Student: A tryptophan sits among phenylalanines on a helix of this target, a putative enzyme from Enterobacteriaceae. What does a binder need at such a site?

The target sequence is MLGLINQPEHFKQWFGEFITQSRHELDVAPPEPPYQPDEIYDALQQGDTLERLGGLRVLRIDGEVFVNGEKTQLPAPSGLDALATHLTLRADHFGDALEDPSFLAMLAALVNSGYWFFGD

The starting minibinder, 94 residues long, is SERERQDQIEFEILRKLDEILDRDEGLLEILERLYRSLRRNESENVEKLLEELMNYVDKRGDNPQLKRVVQMFLNDLRYMQRQERRRRRRRRRR

Predicted starting complex, target first:
């Protein structure tokens, strides 16, 4: 029985999870206290930039984005694509995604994991 | 620094990976077969497929992006296999 053999989306999900897992210790420094989503919004609107942690692996494949071995929960096409495309992120890279509360919550979770941080 | 240079190299590889996989059906097919064998714990077939992957890359020797993608994947796979061997040696028997 070969019922699983023709599921190419299973391969791409596995591959995105596999290839984005770190192979060495990441130097994460989660913020204390954690950011709230509105604080992320305000910082970006004030011109602060998000920097990607060195060594973090991010892959966009078939419209899905994987970060450090995990697929992101809420794919918002324009905002999510920006995470994979830029090492330094400004508000204009996200466009209208910054007005989406679910996207802001996902972005805050990434910052609070230490995967992105505000550069000053 | 060397770490910052490696991070930049990995960023550039991963940023282009979706396009590379879309344009190279042969690479994708080998990787899909490798995925199936890894999931089924078919260790001998995994080694055979790794040789097939290297031969595929050698056959396309003038494609440095393909080489970089495959080398990154091979390094990751070897790392994962080493971590799995370490966990087996550390596990207590029931």
């Amino acid at each position: 029985m070969l019922g699983l053999i023709n599921q190419p989306e299973h391969f791409k999900q596995w591959f995105g999870e596999f290839i984005t897992q770190s192979r060495h210790e990441l130097d994460v420094a989660p913020p204390e206290p954690p950011y709230q989503p509105d604080e992320i919004y305000d910082a970006l609107q004030q011109g602060d930039t998000l920097e990607r942690l060195g060594g973090l692996r991010v892959l966009r494949i078939d419209g899905e984005v994987f970060v450090n071995g995990e697929k992101t929960q809420l794919p918002a096409p324009s905002g999510l694509d920006a995470l994979a495309t830029h090492l330094t992120l400004r508000a204009d890279h996200f466009g209208d995604a910054l007005e989406d509360p679910s996207f802001l919550a996902m972005l805050a979770a990434l910052v609070n994991s230490g995967y992105w941080f505000f550069g000053d | 620094s060397e770490r910052e240079r490696q991070d930049q190299i990995e960023f550039e590889i991963l940023r282009k990976l979706d396009e590379i996989l879309d344009r190279d059906e042969g690479l994708l097919e080998i990787l899909e077969r490798l995925y199936r064998s890894l999931r089924r714990n078919e260790s001998e077939n995994v080694e055979k497929l790794l040789e097939e992957l290297m031969n595929y890359v050698d056959k396309r020797g003038d494609n440095p992006q393909l080489k970089r993608v495959v080398q990154m994947f091979l390094n990751d796979l070897r790392y994962m296999q080493r971590q799995e061997r370490r966990r087996r040696r550390r596990r207590r028997r029931r």

Tutor: That tryptophan is the target's W14, in a greasy patch with F11, F15, F18 and I19, while R23 and R57 offer positive charge from loops. We compare each mutant with the template, the best design so far. All structures and binding effects here are computed, not measured, and may be mistaken.

Student: Take F11V with D76L. The binder's own F11, on helix 1, rests against target R52, T85 and L87. Its D76, on helix 4, touches target F18 and forms salt bridges with R23 and R57. Would this mutant lose grip?

Tutor: Yes, its predicted grip loosens sharply, and no reliable binding arrangement emerges. Valine has less reach than phenylalanine, and leucine cannot pair with arginine, so either could be responsible.

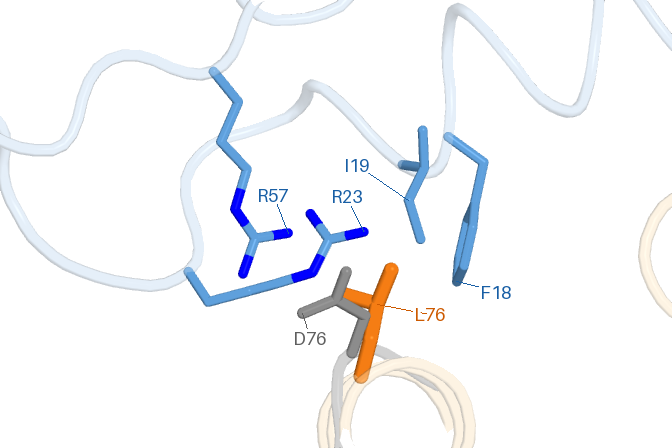
D76L, overlaid on the template's pose, near target F18, I19, R23 and R57, with the old side chain gray, the new one orange and target residues blue. The close-ups each come from a single predicted structure, whose polar contacts are dashed; the description keeps to bonds found in a majority of the models.

Student: On helix 2, Y35 lies against target H10, F11 and W14, and R36 against I5. Is Y35N with R36Y an upgrade?

Tutor: No, it's a large predicted downgrade. N35 keeps target F11 and W14 but loses H10, while Y36 meets I5 and N6. A small amide probably covers those rings poorly.

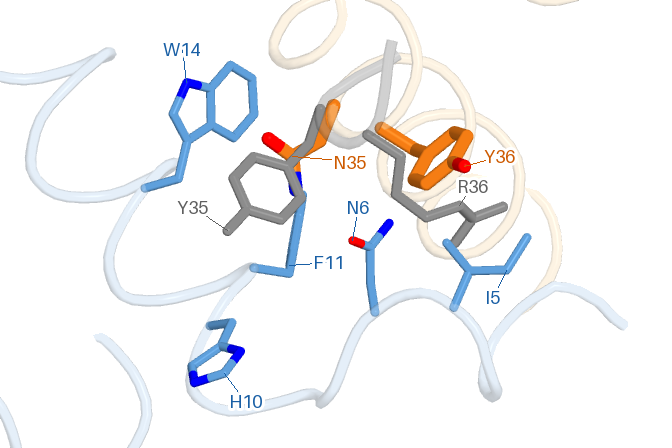
Y35N and R36Y beside target I5, N6, H10, F11 and W14.

Student: D7, on helix 1, touches target G54 and hydrogen-bonds to the G55 backbone. Is D7L worse, together with F11S at the ring facing target R52, T85 and L87?

Tutor: Yes, far worse in the prediction, with no trustworthy pose. Leucine's side chain cannot make that hydrogen bond, and serine probably leaves a gap where the ring sits.

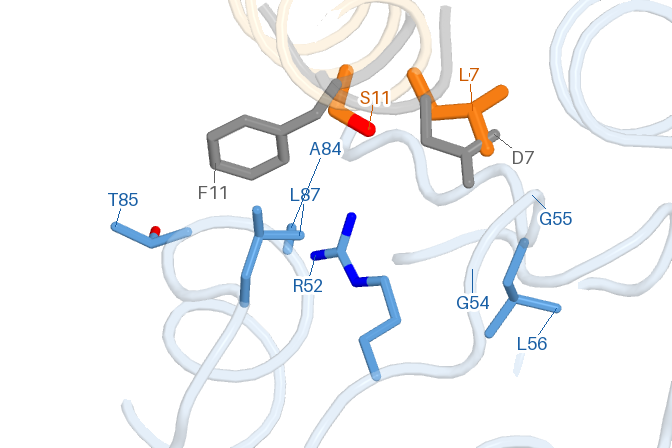
F11S and D7L with target R52, G54, G55, T85 and L87.

Student: Now D7Y, by the target's glycines, with D76T, at the acid bridging target R23 and R57. Up, down or flat?

Tutor: Down steeply, as modelled. Y7 lies against target G54 and G55, and T76 keeps only F18. The binder shifts, and its D18 leaves target I61 and D62. The lost salt bridges are a plausible cause.

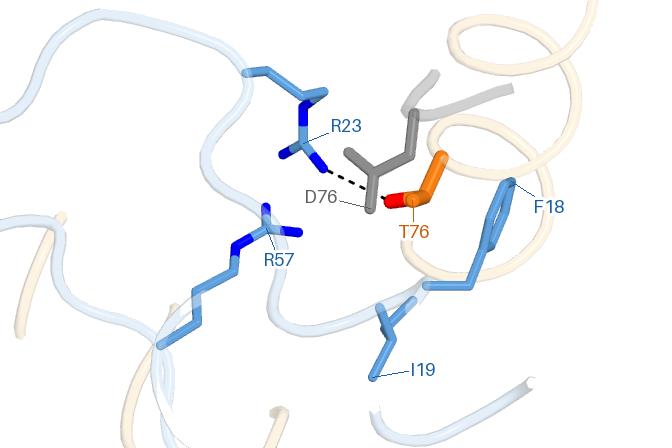
D76T near target F18, I19, R23 and R57.

Student: On helix 1, E10 forms a salt bridge with target R57, and L14 nestles against I19 and R57. Is E10Y with L14M a gain or a loss?

Tutor: Seemingly a heavy loss in predicted binding. Y10 touches and hydrogen-bonds to target R57, but binder M14 and M72 lose contact with it. That arginine may prefer a charged partner and close packing.

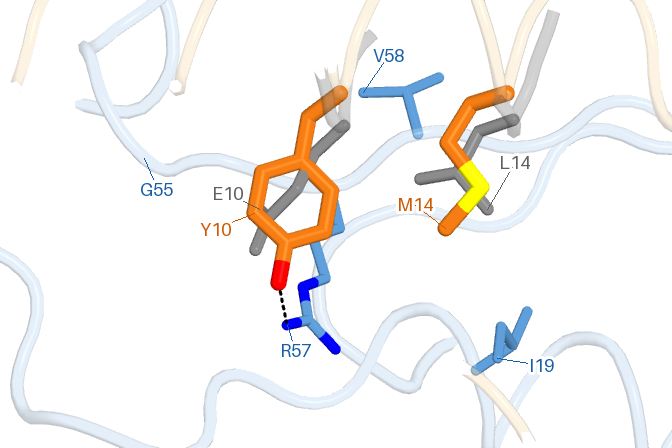
L14M and E10Y with target I19, G55, R57 and V58.

Student: Q8, on helix 1, grazes target L87, and L31, on helix 2, touches target F11. Would Q8V with L31V lose grip?

Tutor: Yes, its computed grip loosens greatly. V8 still grazes target L87, and V31 meets both F11 and F15, though binder Y35 loses target H10. The contacts hardly explain so large a drop.

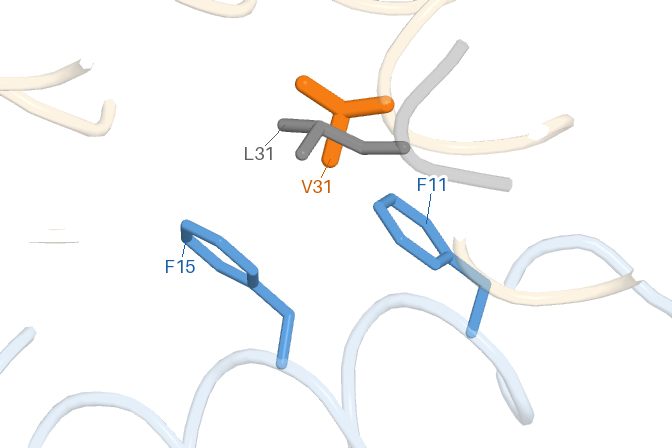
L31V beside target F11 and F15.

Student: L77, on helix 4, leans on target F18. Is L77V an upgrade alongside F11E, again facing target R52, T85 and L87?

Tutor: No, the pair is a severe predicted downgrade, without a dependable pose. Every mutant lacking the binder's F11 has failed this way, which suggests the ring matters, although none changes it alone.

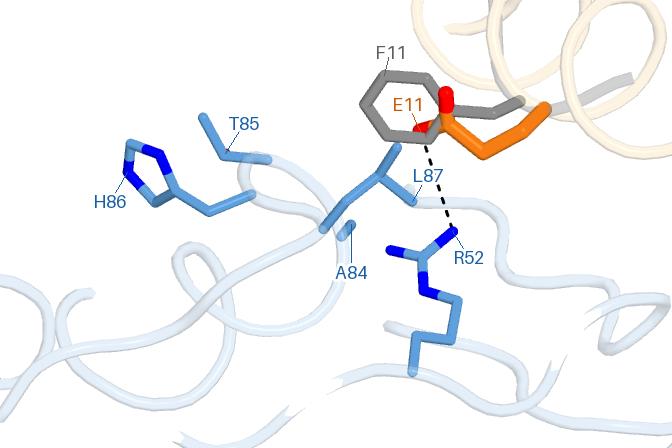
F11E near target R52, A84, T85, H86 and L87.

Student: L38, on helix 2, touches target W14. Is L38Y worse when combined with D76E, which lengthens the acid at target R23 and R57?

Tutor: Yes, it's predicted to be much worse. E76 retains both salt bridges and adds target I19, but Y38 finds no stable contact and binder M72 loses target R57. Keeping the charge isn't enough here, perhaps because the fit suffers.

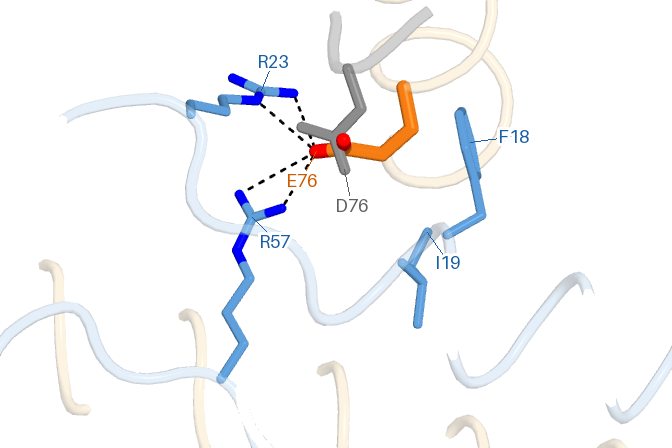
D76E with target F18, I19, R23 and R57.

Student: L77 and M80, on helix 4, both touch target F18. For L77V with M80Y, up, down or flat?

Tutor: Up, in the prediction, and this becomes the template. Both new residues still meet target F18, where tyrosine may offer a broader surface. Binder L31 gains target F15 as L21 loses it, and binder D18 and D22 no longer crowd the like-charged target D62. Neither mutation can take sole credit.

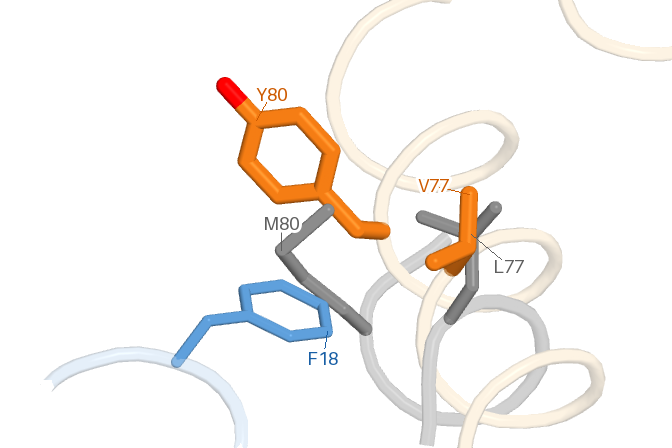
M80Y and L77V against target F18.

Student: Consider D7Y, at target G54 and G55, with Q83E, on helix 4, where glutamine makes no lasting target contact. Gain or loss?

Tutor: Seemingly a gain in computed binding, so both mutations join the template. Y7 gives up the hydrogen bond but lies on both glycines, whose lack of side chains may let a ring approach closely. E83 remains out of contact, though its charge could matter. This result also points to D76T as the likelier problem in the earlier D7Y mutant.

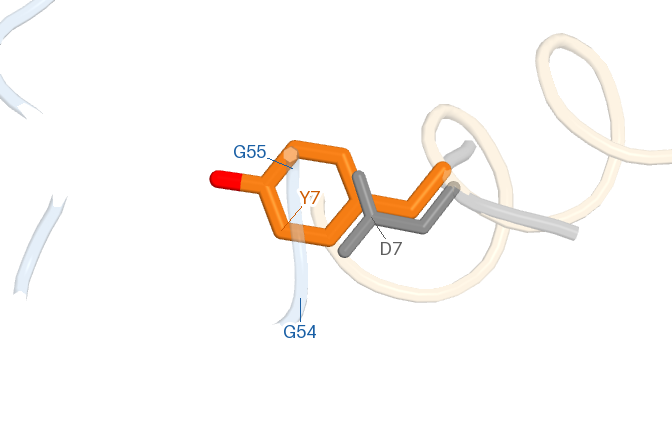
D7Y against target G54 and G55.

Student: F73, on helix 4, sits among target W14, F15, F18 and I19. Would F73D lose grip, paired with Q8N at the residue brushing target L87?

Tutor: Yes, the predicted grip loosens drastically, leaving no credible pose. Burying a charge in that greasy patch is probably costly.

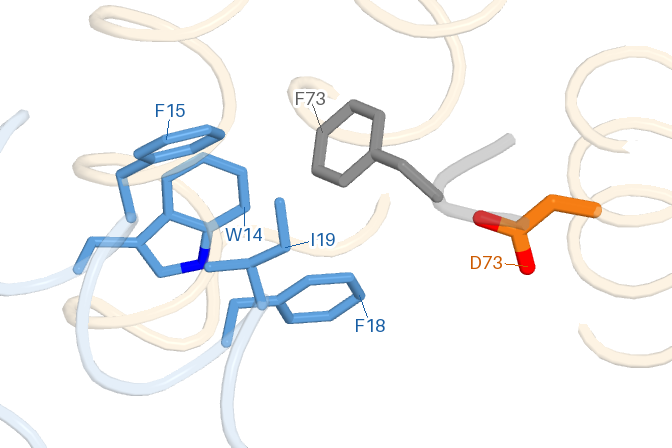
F73D, overlaid on the template's pose, among target W14, F15, F18 and I19.

Student: E10 pairs with target R57, while R39, on helix 2, has no steady partner in this template. Is E10V with R39V an upgrade?

Tutor: No, it's a major predicted downgrade, and the binder's placement is uncertain. As with E10Y, the acid facing target R57 is gone. Valines also tend to weaken helices.

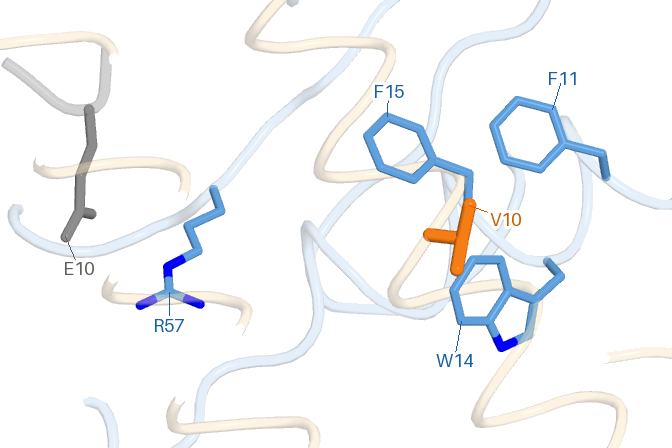
E10V, overlaid on the template's pose, with target F11, W14, F15 and R57.

Student: Y7 covers target G54 and G55, and Y80 touches F18. Is Y7Q with Y80M worse?

Tutor: Yes, substantially worse as modelled. Q7 only skims the target's glycines and their neighbours, while M80 still reaches F18. Binder D22 is again near target D62. At least one tyrosine appears valuable.

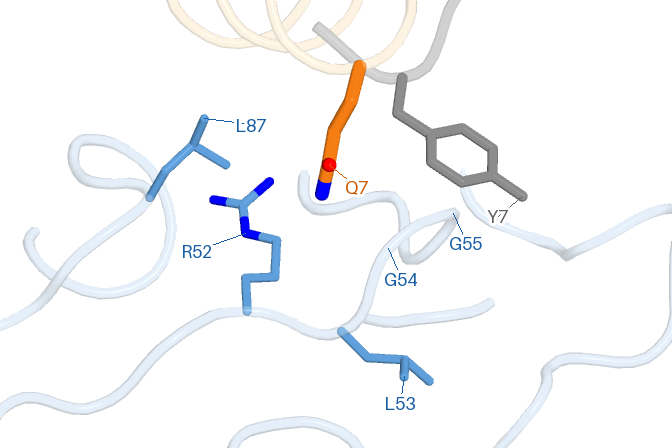
Y7Q near target R52, L53, G54, G55 and L87.

Student: Y35 meets target H10, F11 and W14, and F73 meets W14, F15, F18 and I19. For Y35Q with F73W, up, down or flat?

Tutor: Far down, by prediction, with no convincing pose. Glutamine removes an aromatic face, and tryptophan may be too bulky for its spot.

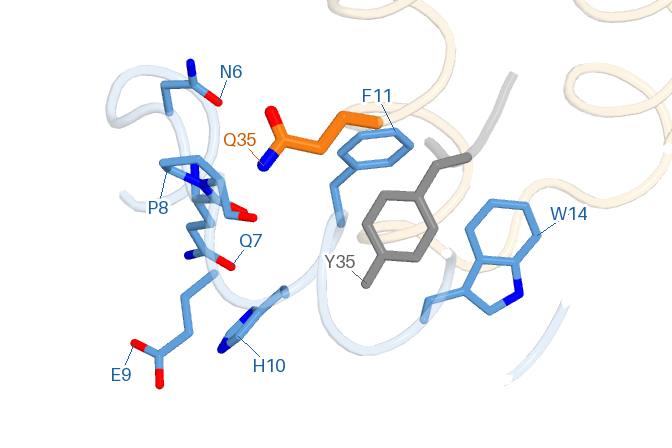
Y35Q, overlaid on the template's pose, near target H10, F11 and W14.

Student: E32, on helix 2, touches target F11. Is E32D a gain or a loss together with F73Y, in the patch around target W14 and F18?

Tutor: Seemingly a large loss in modelled binding. D32 keeps target F11, but Y73 loses W14, and binder L31 and Y35 lose target F15 and H10 respectively. Even an added hydroxyl may disturb this packing.

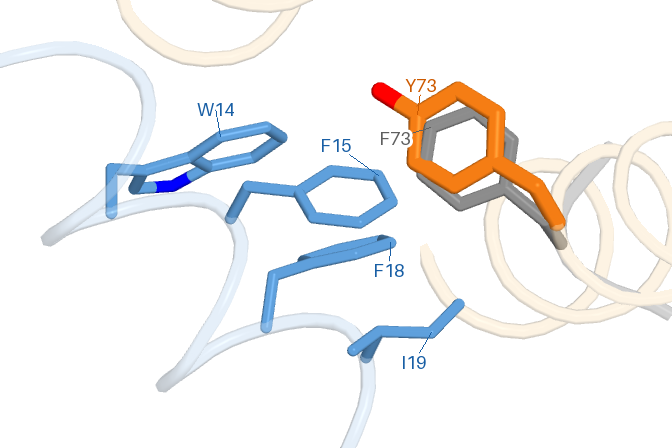
F73Y among target W14, F15, F18 and I19.

Student: On helix 1, L14 touches target I19 and R57, and L17 touches F15 and L59. Would L14H with L17M lose grip?

Tutor: Yes, its expected grip loosens markedly, and no pose is reliable. Polar histidine probably suits this spot less well than leucine, and methionine may fit differently.

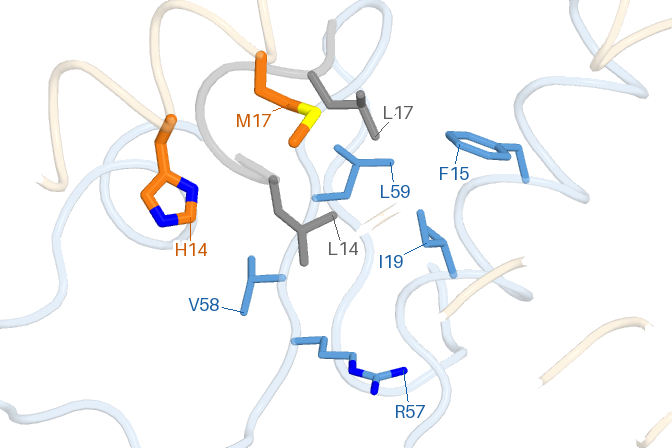
L14H and L17M, overlaid on the template's pose, with target F15, I19, R57, V58 and L59.

Student: L31 rests on target F11 and F15, and V77 on F18. Is L31Y with V77S an upgrade?

Tutor: No, it's a steep predicted downgrade, with no clear placement. Tyrosine may crowd the target's rings, while serine gives up greasy surface.

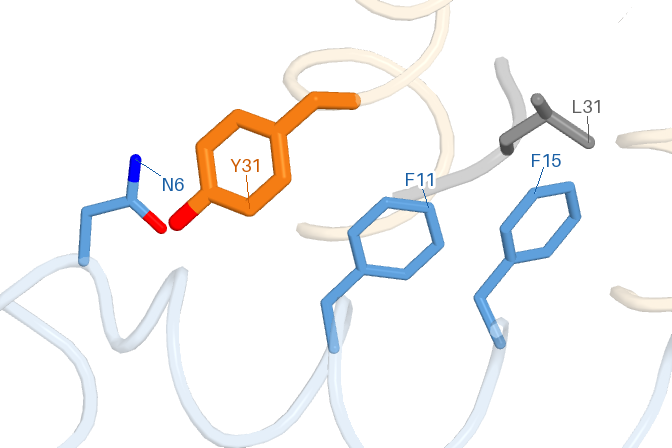
L31Y, overlaid on the template's pose, near target N6, F11 and F15.

Student: M72, on helix 4, lies along target R57. Is M72L worse, combined with Y35G at the ring against target H10, F11 and W14?

Tutor: Yes, it's predicted to be worse. G35 only grazes target W14, which binder R39 now touches, and L72 moves from target R57 to I19. Losing the ring probably hurts, but the contacts don't establish why this drop is milder than with the other mutants at 35.

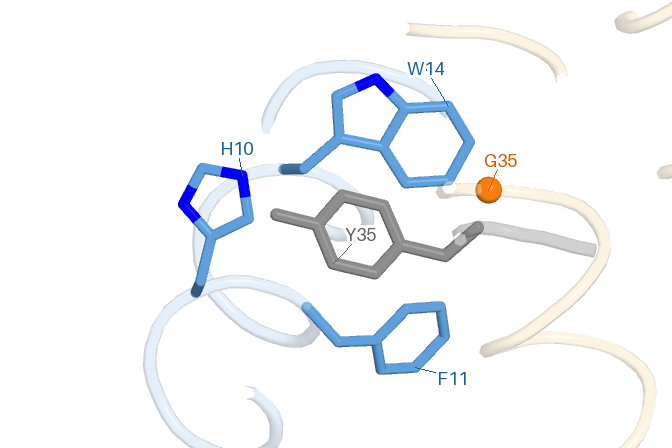
Y35G beside target H10, F11 and W14.

Student: Which design is best overall?

Tutor: The one carrying D7Y, L77V, M80Y and Q83E. It is predicted to bind far better than the start, with a confidently modelled interface.

Its sequence is SERERQYQIEFEILRKLDEILDRDEGLLEILERLYRSLRRNESENVEKLLEELMNYVDKRGDNPQLKRVVQMFLNDVRYYQREERRRRRRRRRR

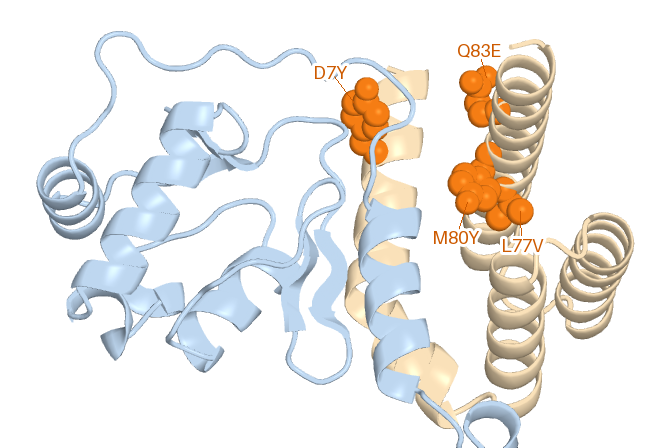
The final complex, with the target pale blue, the binder pale orange and side chains that differ from the start as orange spheres.

Student: So what does this target want from a binder?

Tutor: The mutations all come in pairs, so single positions remain inferences. The predictions favor covering the target's aromatic patch with binder F73 at its centre, Y35 against target H10, F11 and W14, and V77 and Y80 against target F18. They favor leucines at binder 14, 17, 31 and 38, phenylalanine at 11 against target R52, T85 and L87, and tyrosine at 7 over target G54 and G55.

They also favor acids facing the arginines: binder E10 for target R57, and binder D76 for target R23 and R57. They argue against neutralizing those acids, replacing the rings with small or polar side chains, or adding charge or bulk at binder 73.